User: The target is a bacterial DUF4829 domain-containing protein.

Target sequence: MEKEIQKNLVIDYGTSSIYTKDDMDEAIDVIKKQFSSFEGCELHSLSYTSDDACNNEDNIAWMNELEEANDNKESFTQCISFDSSFRSPKNGGGAWNANEEYTWSWWLARSEGGTWKLMTWGY

Starting minibinder: MLARLRKIRKLAREIIKKYKDDPEKKEEGKVVLAEAHFAVNLRLKGLSVKEIVEKTKKHVEQKSPVKLSSELMDKFINLLKEVLKEN

This is the structural model for those sequences.
Amino acid sequence: MEKEIQKNLVIDYGTSSIYTKDDMDEAIDVIKKQFSSFEGCELHSLSYTSDDACNNEDNIAWMNELEEANDNKESFTQCISFDSSFRSPKNGGGAWNANEEYTWSWWLARSEGGTWKLMTWGY
Amino acid sequence: MLARLRKIRKLAREIIKKYKDDPEKKEEGKVVLAEAHFAVNLRLKGLSVKEIVEKTKKHVEQKSPVKLSSELMDKFINLLKEVLKEN
């Protein structure tokens, strides 16, 4: 299992027969960009789930149903997901409980060879 | 367990199709679809049905300014309980 540490962030790339480390790094960059809007939260880990857990027909259909609802005709062919752990602000804020460790999953989709689009995230 | 989402996915698609010209109502269908998948993930991680229902309601408030109608929320939660109880 491949892991990388970036300023107290542990990235677990797991094992994949369909995604390279570069594919995962591009997806991780998209996640990190969105995570930056979580003011006061500290991201502790991102772990690739697995080929079977993310890139299956049901999840790809889910991503395409979400995109179709936005009136976009692009059809996704790949889905990737990561599990995260992060700490909420000491005093909370918005919908965050104070000083709590959260475990959320992050879901991205693309046409093969294309760019990752962040589709949804949550518990 | 994902195959058991069929009723919830059908509900979401019907809302999205019926209200294609009303962004708020169409967004409710997207919320139903996504929240069902997250709730199933929590069940697979071992959370109780009660815990999942409570977290789902909070997540809807966190993620979307679009409020689900009381009728839709009740229907969605009842379908979700059906899906989560069959293990």
């Amino acid at each position: 299992m491949e892991k990388e540490i970036q300023k107290n962030l542990v990235i677990d790339y797991g094992t994949s027969s369909i995604y390279t480390k570069d594919d995962m790094d591009e997806a991780i960059d998209v996640i990190k960009k969105q995570f930056s809007s979580f003011e006061g939260c500290e991201l502790h880990s991102l772990s690739y789930t697995s080929d079977d857990a993310c890139n299956n027909e049901d999840n790809i259909a889910w991503m395409n149903e979400l995109e179709e609802a936005n009136d976009n005709k692009e059809s996704f062919t790949q889905c990737i997901s990561f599990d995260s752990s992060f700490r909420s602000p000491k005093n909370g804020g918005g919908a965050w409980n104070a000083n709590e460790e959260y475990t959320w999953s992050w879901w991205l989709a693309r046409s093969e060879g294309g760019t990752w689009k962040l589709m949804t995230w949550g518990y | 367990m994902l195959a058991r989402l069929r009723k919830i996915r059908k509900l979401a698609r019907e809302i999205i199709k019926k209200y294609k010209d009303d962004p708020e109502k169409k967004e409710e269908g997207k919320v139903v679809l996504a929240e069902a998948h997250f709730a199933v993930n929590l069940r697979l991680k071992g959370l109780s049905v009660k815990e999942i229902v409570e977290k789902t309601k909070k997540h809807v408030e966190q993620k979307s300014p679009v409020k689900l109608s009381s009728e839709l929320m009740d229907k969605f939660i009842n379908l979700l309980k059906e899906v989560l109880k069959e293990n």

All structures and outcomes here are computed predictions, not experimental measurements.

How does the binder mutant Lys26Gln + Leu33Glu + Lys58Gln fare?

Model: Lys26 forms a salt bridge with target Asp71, Leu33 rests against target Glu65 and Leu66, and Lys58 hydrogen-bonds to target Asn97. The mutant ranks lower than the start and cannot be placed reliably. Removing positive charges and putting an acid beside target Glu65 probably suits this acidic surface poorly.

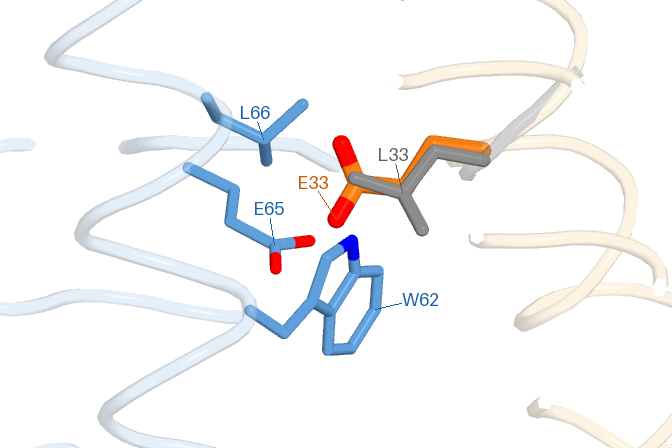
Leu33Glu is overlaid on the earlier pose near target Trp62, Glu65 and Leu66, with the old side chain gray, the new one orange and target residues blue. Only one of the repeated predictions is pictured each time, with dashes for its possible hydrogen bonds; the text counts only contacts that most of the models share.

User: What about Leu2Ile + Arg9Asn + Phe38Tyr + His59Met?

Model: Leu2 touches target Asp58, Arg9 pairs with target Glu65, and His59 meets target Tyr123. Phe38 lies against target Trp62, Trp107 and Thr120 through Gly122. This ranks lower, with no dependable pose. Losing the salt bridge or adding a hydroxyl among the tryptophans could be responsible.

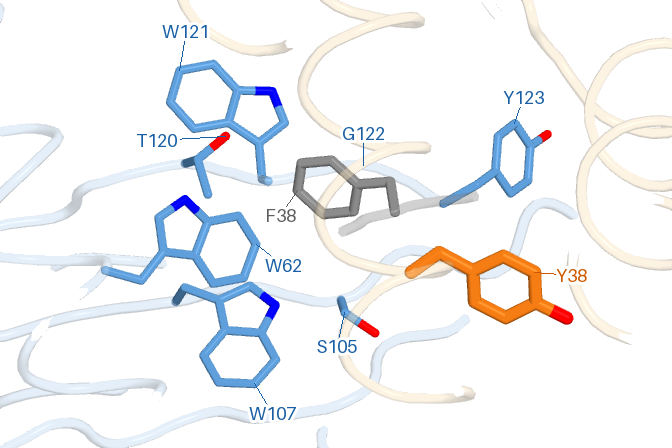
Phe38Tyr is shown with target Trp62, Trp107 and Trp121.

User: And Lys30Arg + Lys55Arg?

Model: Lys30 contacts target Ala69 and hydrogen-bonds to target Asn70, while Lys55 grazes target Tyr123. The ranking is about level, so the start remains the running best. Arg30 keeps those partners and adds a bond to the Ala69 backbone, and Arg55 leans on Tyr123. Either long, positive side chain seems to serve.

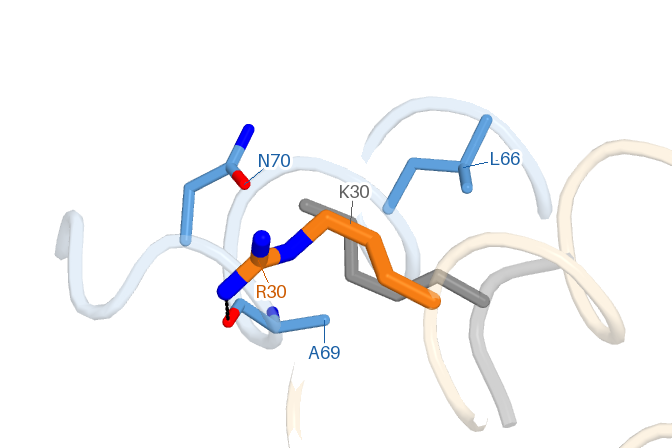
Lys30Arg is shown with target Leu66, Ala69 and Asn70.

User: What happens with Leu33Phe + Phe38Tyr?

Model: Leu33 sits against the target's Glu65 and Leu66, and Phe38 against its tryptophan patch. The pair ranks lower, and its placement is uncertain. Both side chains grow, so crowding is plausible, though neither is tested alone.

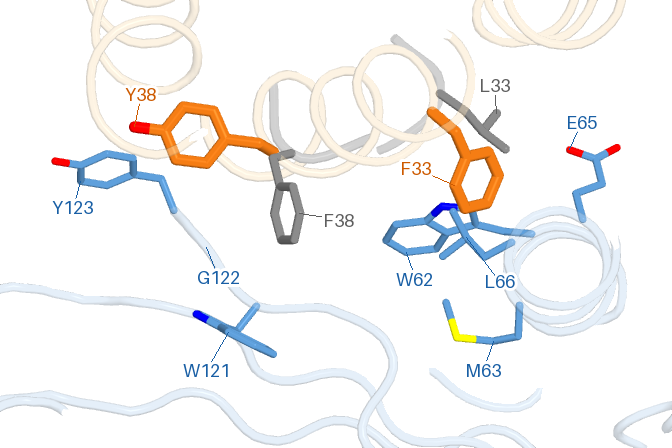
Leu33Phe + Phe38Tyr is overlaid on the earlier pose near target Trp62, Leu66 and Trp121.

User: How about Arg9Phe + Ile16Met + Lys26Leu?

Model: Arg9 and Lys26 pair with target Glu65 and Asp71, respectively, and Ile16 touches target Ala69. The mutant ranks lower, without a trustworthy pose. Hydrophobic side chains cannot form those salt bridges, which may explain the drop.

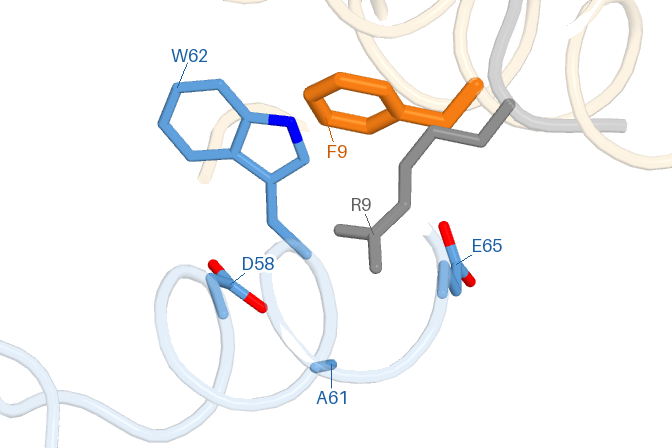
Arg9Phe is overlaid on the earlier pose near target Asp58, Trp62 and Glu65.

User: And Leu33Phe + Phe38Tyr + Lys58Gln + His59Gly?

Model: Leu33 and Phe38 cover the target's Leu66 and tryptophans, Lys58 bonds to its Asn97, and His59 touches its Tyr123. This ranks lower, with no reliable placement. The first two changes already fared poorly together, so little can be inferred about the others.

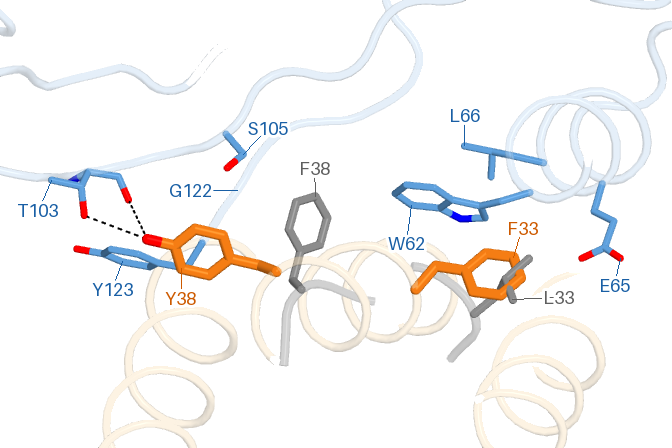
Leu33Phe + Phe38Tyr is shown with target Trp62, Leu66 and Tyr123.

User: What does Thr56Ile + His59Lys + Leu79Ile do?

Model: Of these, only His59 has a steady target contact, with Tyr123. The mutant ranks higher and becomes the running best. Ile56 and Lys59 both lie against target Tyr123, Ile79 stays off the interface, and binder Arg9 gains a salt bridge to target Asp58. More hydrocarbon around the tyrosine ring may help, but the credit cannot be divided.

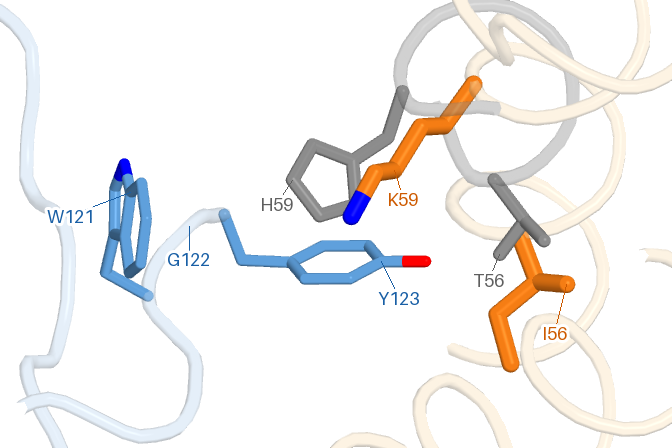
Thr56Ile + His59Lys is shown with target Trp121, Gly122 and Tyr123.

User: What about Gln62Tyr + Lys75Ile?

Model: Neither old residue steadily touches the target in the running best. This mutant ranks far higher and takes over. The pose shifts, and binder Tyr62 settles against the target loop at Gly94, Ala95 and Trp96, while Ile75 makes no lasting contact. Binder Arg6 now pairs with target Asp58, binder Asn41 bonds to the target Tyr123 backbone, and Ile56 leaves that tyrosine. A broad ring covering the loop is the likeliest explanation, though Ile75 could act through the fold.

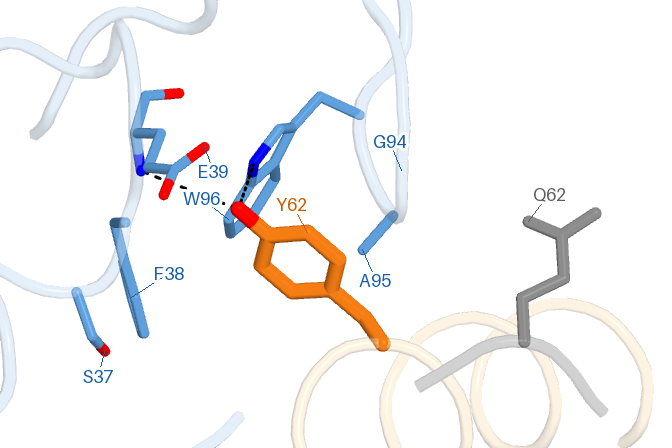
Gln62Tyr is shown with target Gly94, Ala95 and Trp96, the old binder laid onto the new pose.

User: And His37Asn + Ala39Pro?

Model: His37 lies against target Trp62 and Trp107, while Ala39 has no regular partner. The result ranks lower than the running best. Asn37 reaches only Trp62, Pro39 stays clear, and binder Asn41 loses its bond to target Tyr123. A small amide probably covers the tryptophans less well than a ring, although proline might also disturb the helix.

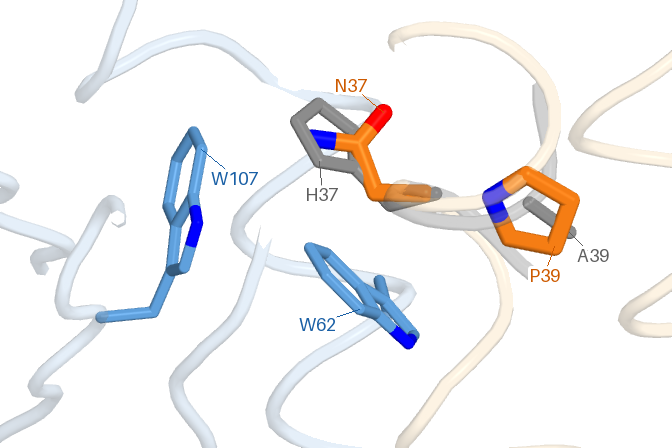
His37Asn + Ala39Pro is shown with target Trp62 and Trp107.

User: How does Lys30Leu + Phe38Met + Lys55Trp + Lys63Leu fare?

Model: Lys30 bonds to target Asn70 and Lys63 to the target Ser37 backbone. Lys55 touches target Tyr123, and Phe38 spans target Trp107 and Thr120 through Tyr123. The mutant ranks far lower and has no convincing pose. Losing the central ring along with positive charges may be too much at once.

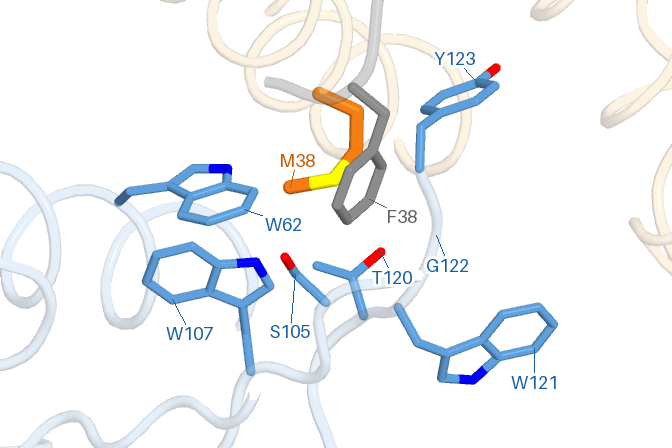
Phe38Met is shown with target Trp107, Trp121 and Tyr123.

User: What about Lys7Glu + His37Asn?

Model: Lys7 has no stable target contact, and His37 meets target Trp62 and Trp107. This pair ranks far lower. Asn37 again misses Trp107, and the bond from binder Asn41 to target Tyr123 again disappears, casting more suspicion on His37Asn. Glu7 stays off the interface, but its charge may be unwelcome near an acidic target.

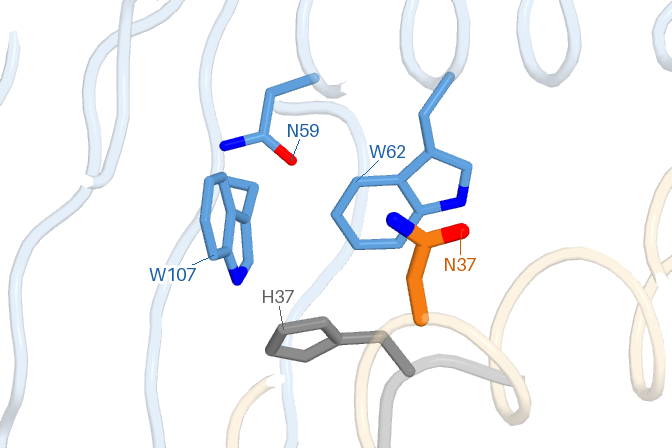
His37Asn is shown with target Asn59, Trp62 and Trp107.

User: And Ala39Pro + Lys50Asp + Lys63Gly + Leu80Ile?

Model: Only Lys63 engages the target, through the Ser37 backbone. The mutant ranks higher, making it the new running best. Gly63 just brushes target Ala95, and the other new residues stay off the interface. Binder Phe38 regains target Trp62, and the binder Ala34 backbone bonds to target Thr120, although His37 loses target Trp107. The helix may seat better, but the contacts do not clearly explain the gain. Pro39 is evidently tolerated in this combination.

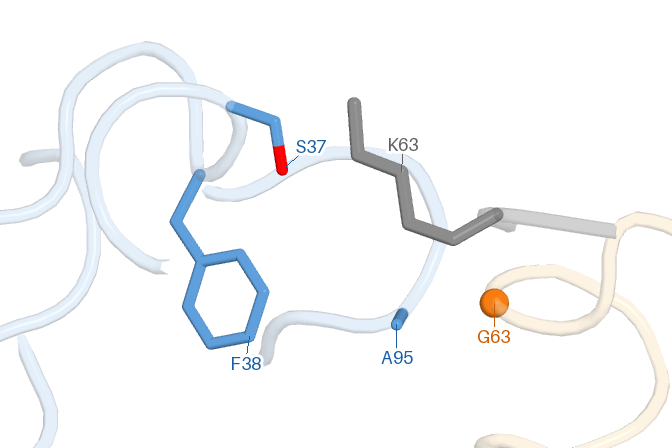
Lys63Gly is shown with target Ser37, Phe38 and Ala95.

User: What happens with Arg9Glu + Arg13Ala + Lys45Arg?

Model: Arg9 pairs with target Asp58 and Glu65, Arg13 also pairs with Glu65, and Lys45 skims target Thr103 and Tyr123. This ranks far lower. Glu9 puts negative charge beside target Glu65, and Ala13 loses contact. Trading attraction for repulsion probably outweighs the new hydrogen bond from Arg45 to target Thr103.

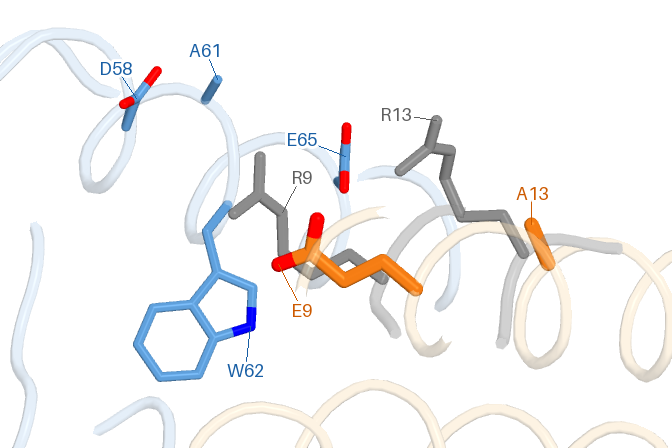
Arg9Glu + Arg13Ala is shown with target Asp58, Trp62 and Glu65.

User: How about Phe38Gln + Lys59Tyr?

Model: Phe38 touches target Trp62, Trp107 and Trp121 through Tyr123. Lys59 lies along target Trp104, Gly122 and Tyr123 and bonds to the Trp121 backbone. The mutant ranks far lower. Tyr59 keeps those contacts, whereas Gln38 bonds to the Tyr123 backbone but leaves the tryptophans, and binder Arg9 loses its salt bridges. The missing phenyl ring is the likelier cause.

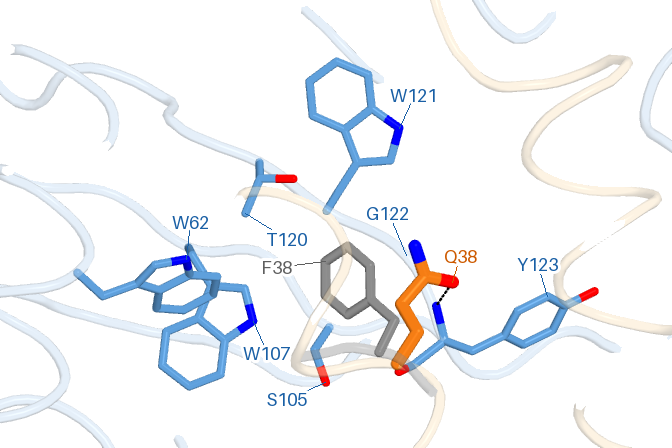
Phe38Gln is shown with target Trp62, Trp107, Trp121 and Tyr123.

User: And Arg13Lys + Asn41Phe + Lys59Ser?

Model: Arg13 pairs with target Glu65, Asn41 now only grazes target Ser105 and Tyr123, and Lys59 stretches from target Trp104 to Tyr123. The ranking is essentially unchanged, and the running best stays. Lys13 keeps the salt bridge, Phe41 meets target Trp62 and Trp107, and Ser59 only bonds to the target Tyr123 backbone. Binder Lys26 and Lys58 also lose contacts, so gains and losses may cancel.

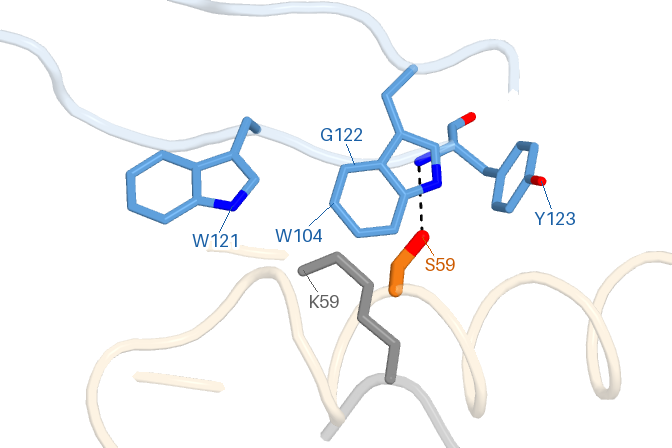
Lys59Ser is shown with target Trp104, Trp121, Gly122 and Tyr123.

User: What does Lys30Phe + Ala34Arg + Tyr62Leu do?

Model: Lys30 bonds to the target Ala69 backbone, Ala34's backbone bonds to target Thr120, and Tyr62 covers target Gly94 and Ala95. This ranks lower. Phe30 and Arg34 touch the same partners without the hydrogen bonds, Arg34 also meets target Leu66, and Leu62 contacts target Ala95, Trp96 and Trp104. Bulk at binder position 34 may unseat the helix, since binder Phe38 loses target Trp62 and Arg9 loses its salt bridges.

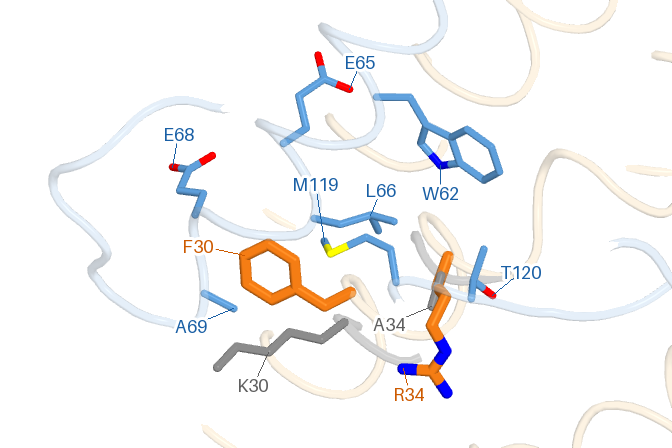
Lys30Phe + Ala34Arg is shown with target Leu66, Ala69 and Thr120.

User: What about Gly29Ala + Leu72Ile?

Model: Neither old residue holds a target contact. The mutant ranks about even, so it is not carried forward. The new residues also stay clear. Binder Arg9 trades its salt bridges for a hydrogen bond to target Asn59, and Leu33 replaces Phe38 against target Trp62, which cautions against reading much into any one lost contact.

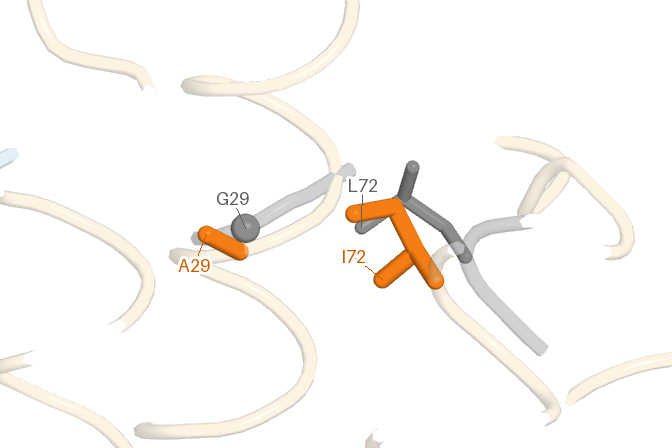
Gly29Ala + Leu72Ile is shown, with no target residue close enough to draw.

User: Which design is best overall?

Model: It is the one carrying Ala39Pro + Lys50Asp + Thr56Ile + His59Lys + Gln62Tyr + Lys63Gly + Lys75Ile + Leu79Ile + Leu80Ile. It ranks far higher than the start, and its interface is predicted with confidence.

Final sequence: MLARLRKIRKLAREIIKKYKDDPEKKEEGKVVLAEAHFPVNLRLKGLSVDEIVEKIKKKVEYGSPVKLSSELMDIFINIIKEVLKEN

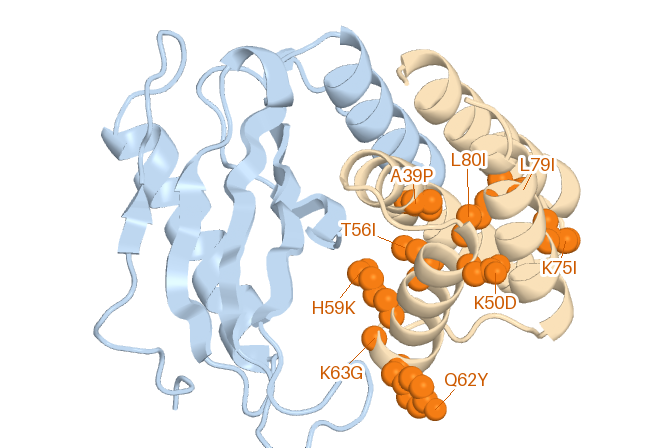
The final complex shows the target in pale blue and the binder in pale orange, with side chains that differ from the start as orange spheres.

User: What does this target want from a binder?

Model: The predictions favor a ring-rich center bordered by positive charge, though every mutant combines changes, so each preference is an inference. In the center, binder Phe38 covers target Trp62, Trp107 and Trp121 through Tyr123, supported by His37, Leu33 and a small Ala34. Binder Tyr62 covers the target's Gly94 and Ala95 loop and arrives with the largest gain. Binder Lys55, Lys58 and Lys59 line target Tyr123, Asn97 and Trp104, although position 59 appears able to take serine when Phe41 is present.

Along the border, binder Arg6, Arg9, Arg13 and Lys26 meet target Asp58, Glu65 and Asp71, and Lys30 donates a hydrogen bond to the target Ala69 backbone. Lysine and arginine seem interchangeable at binder positions 13 and 30.

The predictions disfavor acids facing target Glu65 and the loss of positive charge at binder positions 9, 26 and 30. They also argue against bulk at binder positions 33 and 34, asparagine at 37, and tyrosine, methionine or glutamine in place of binder Phe38.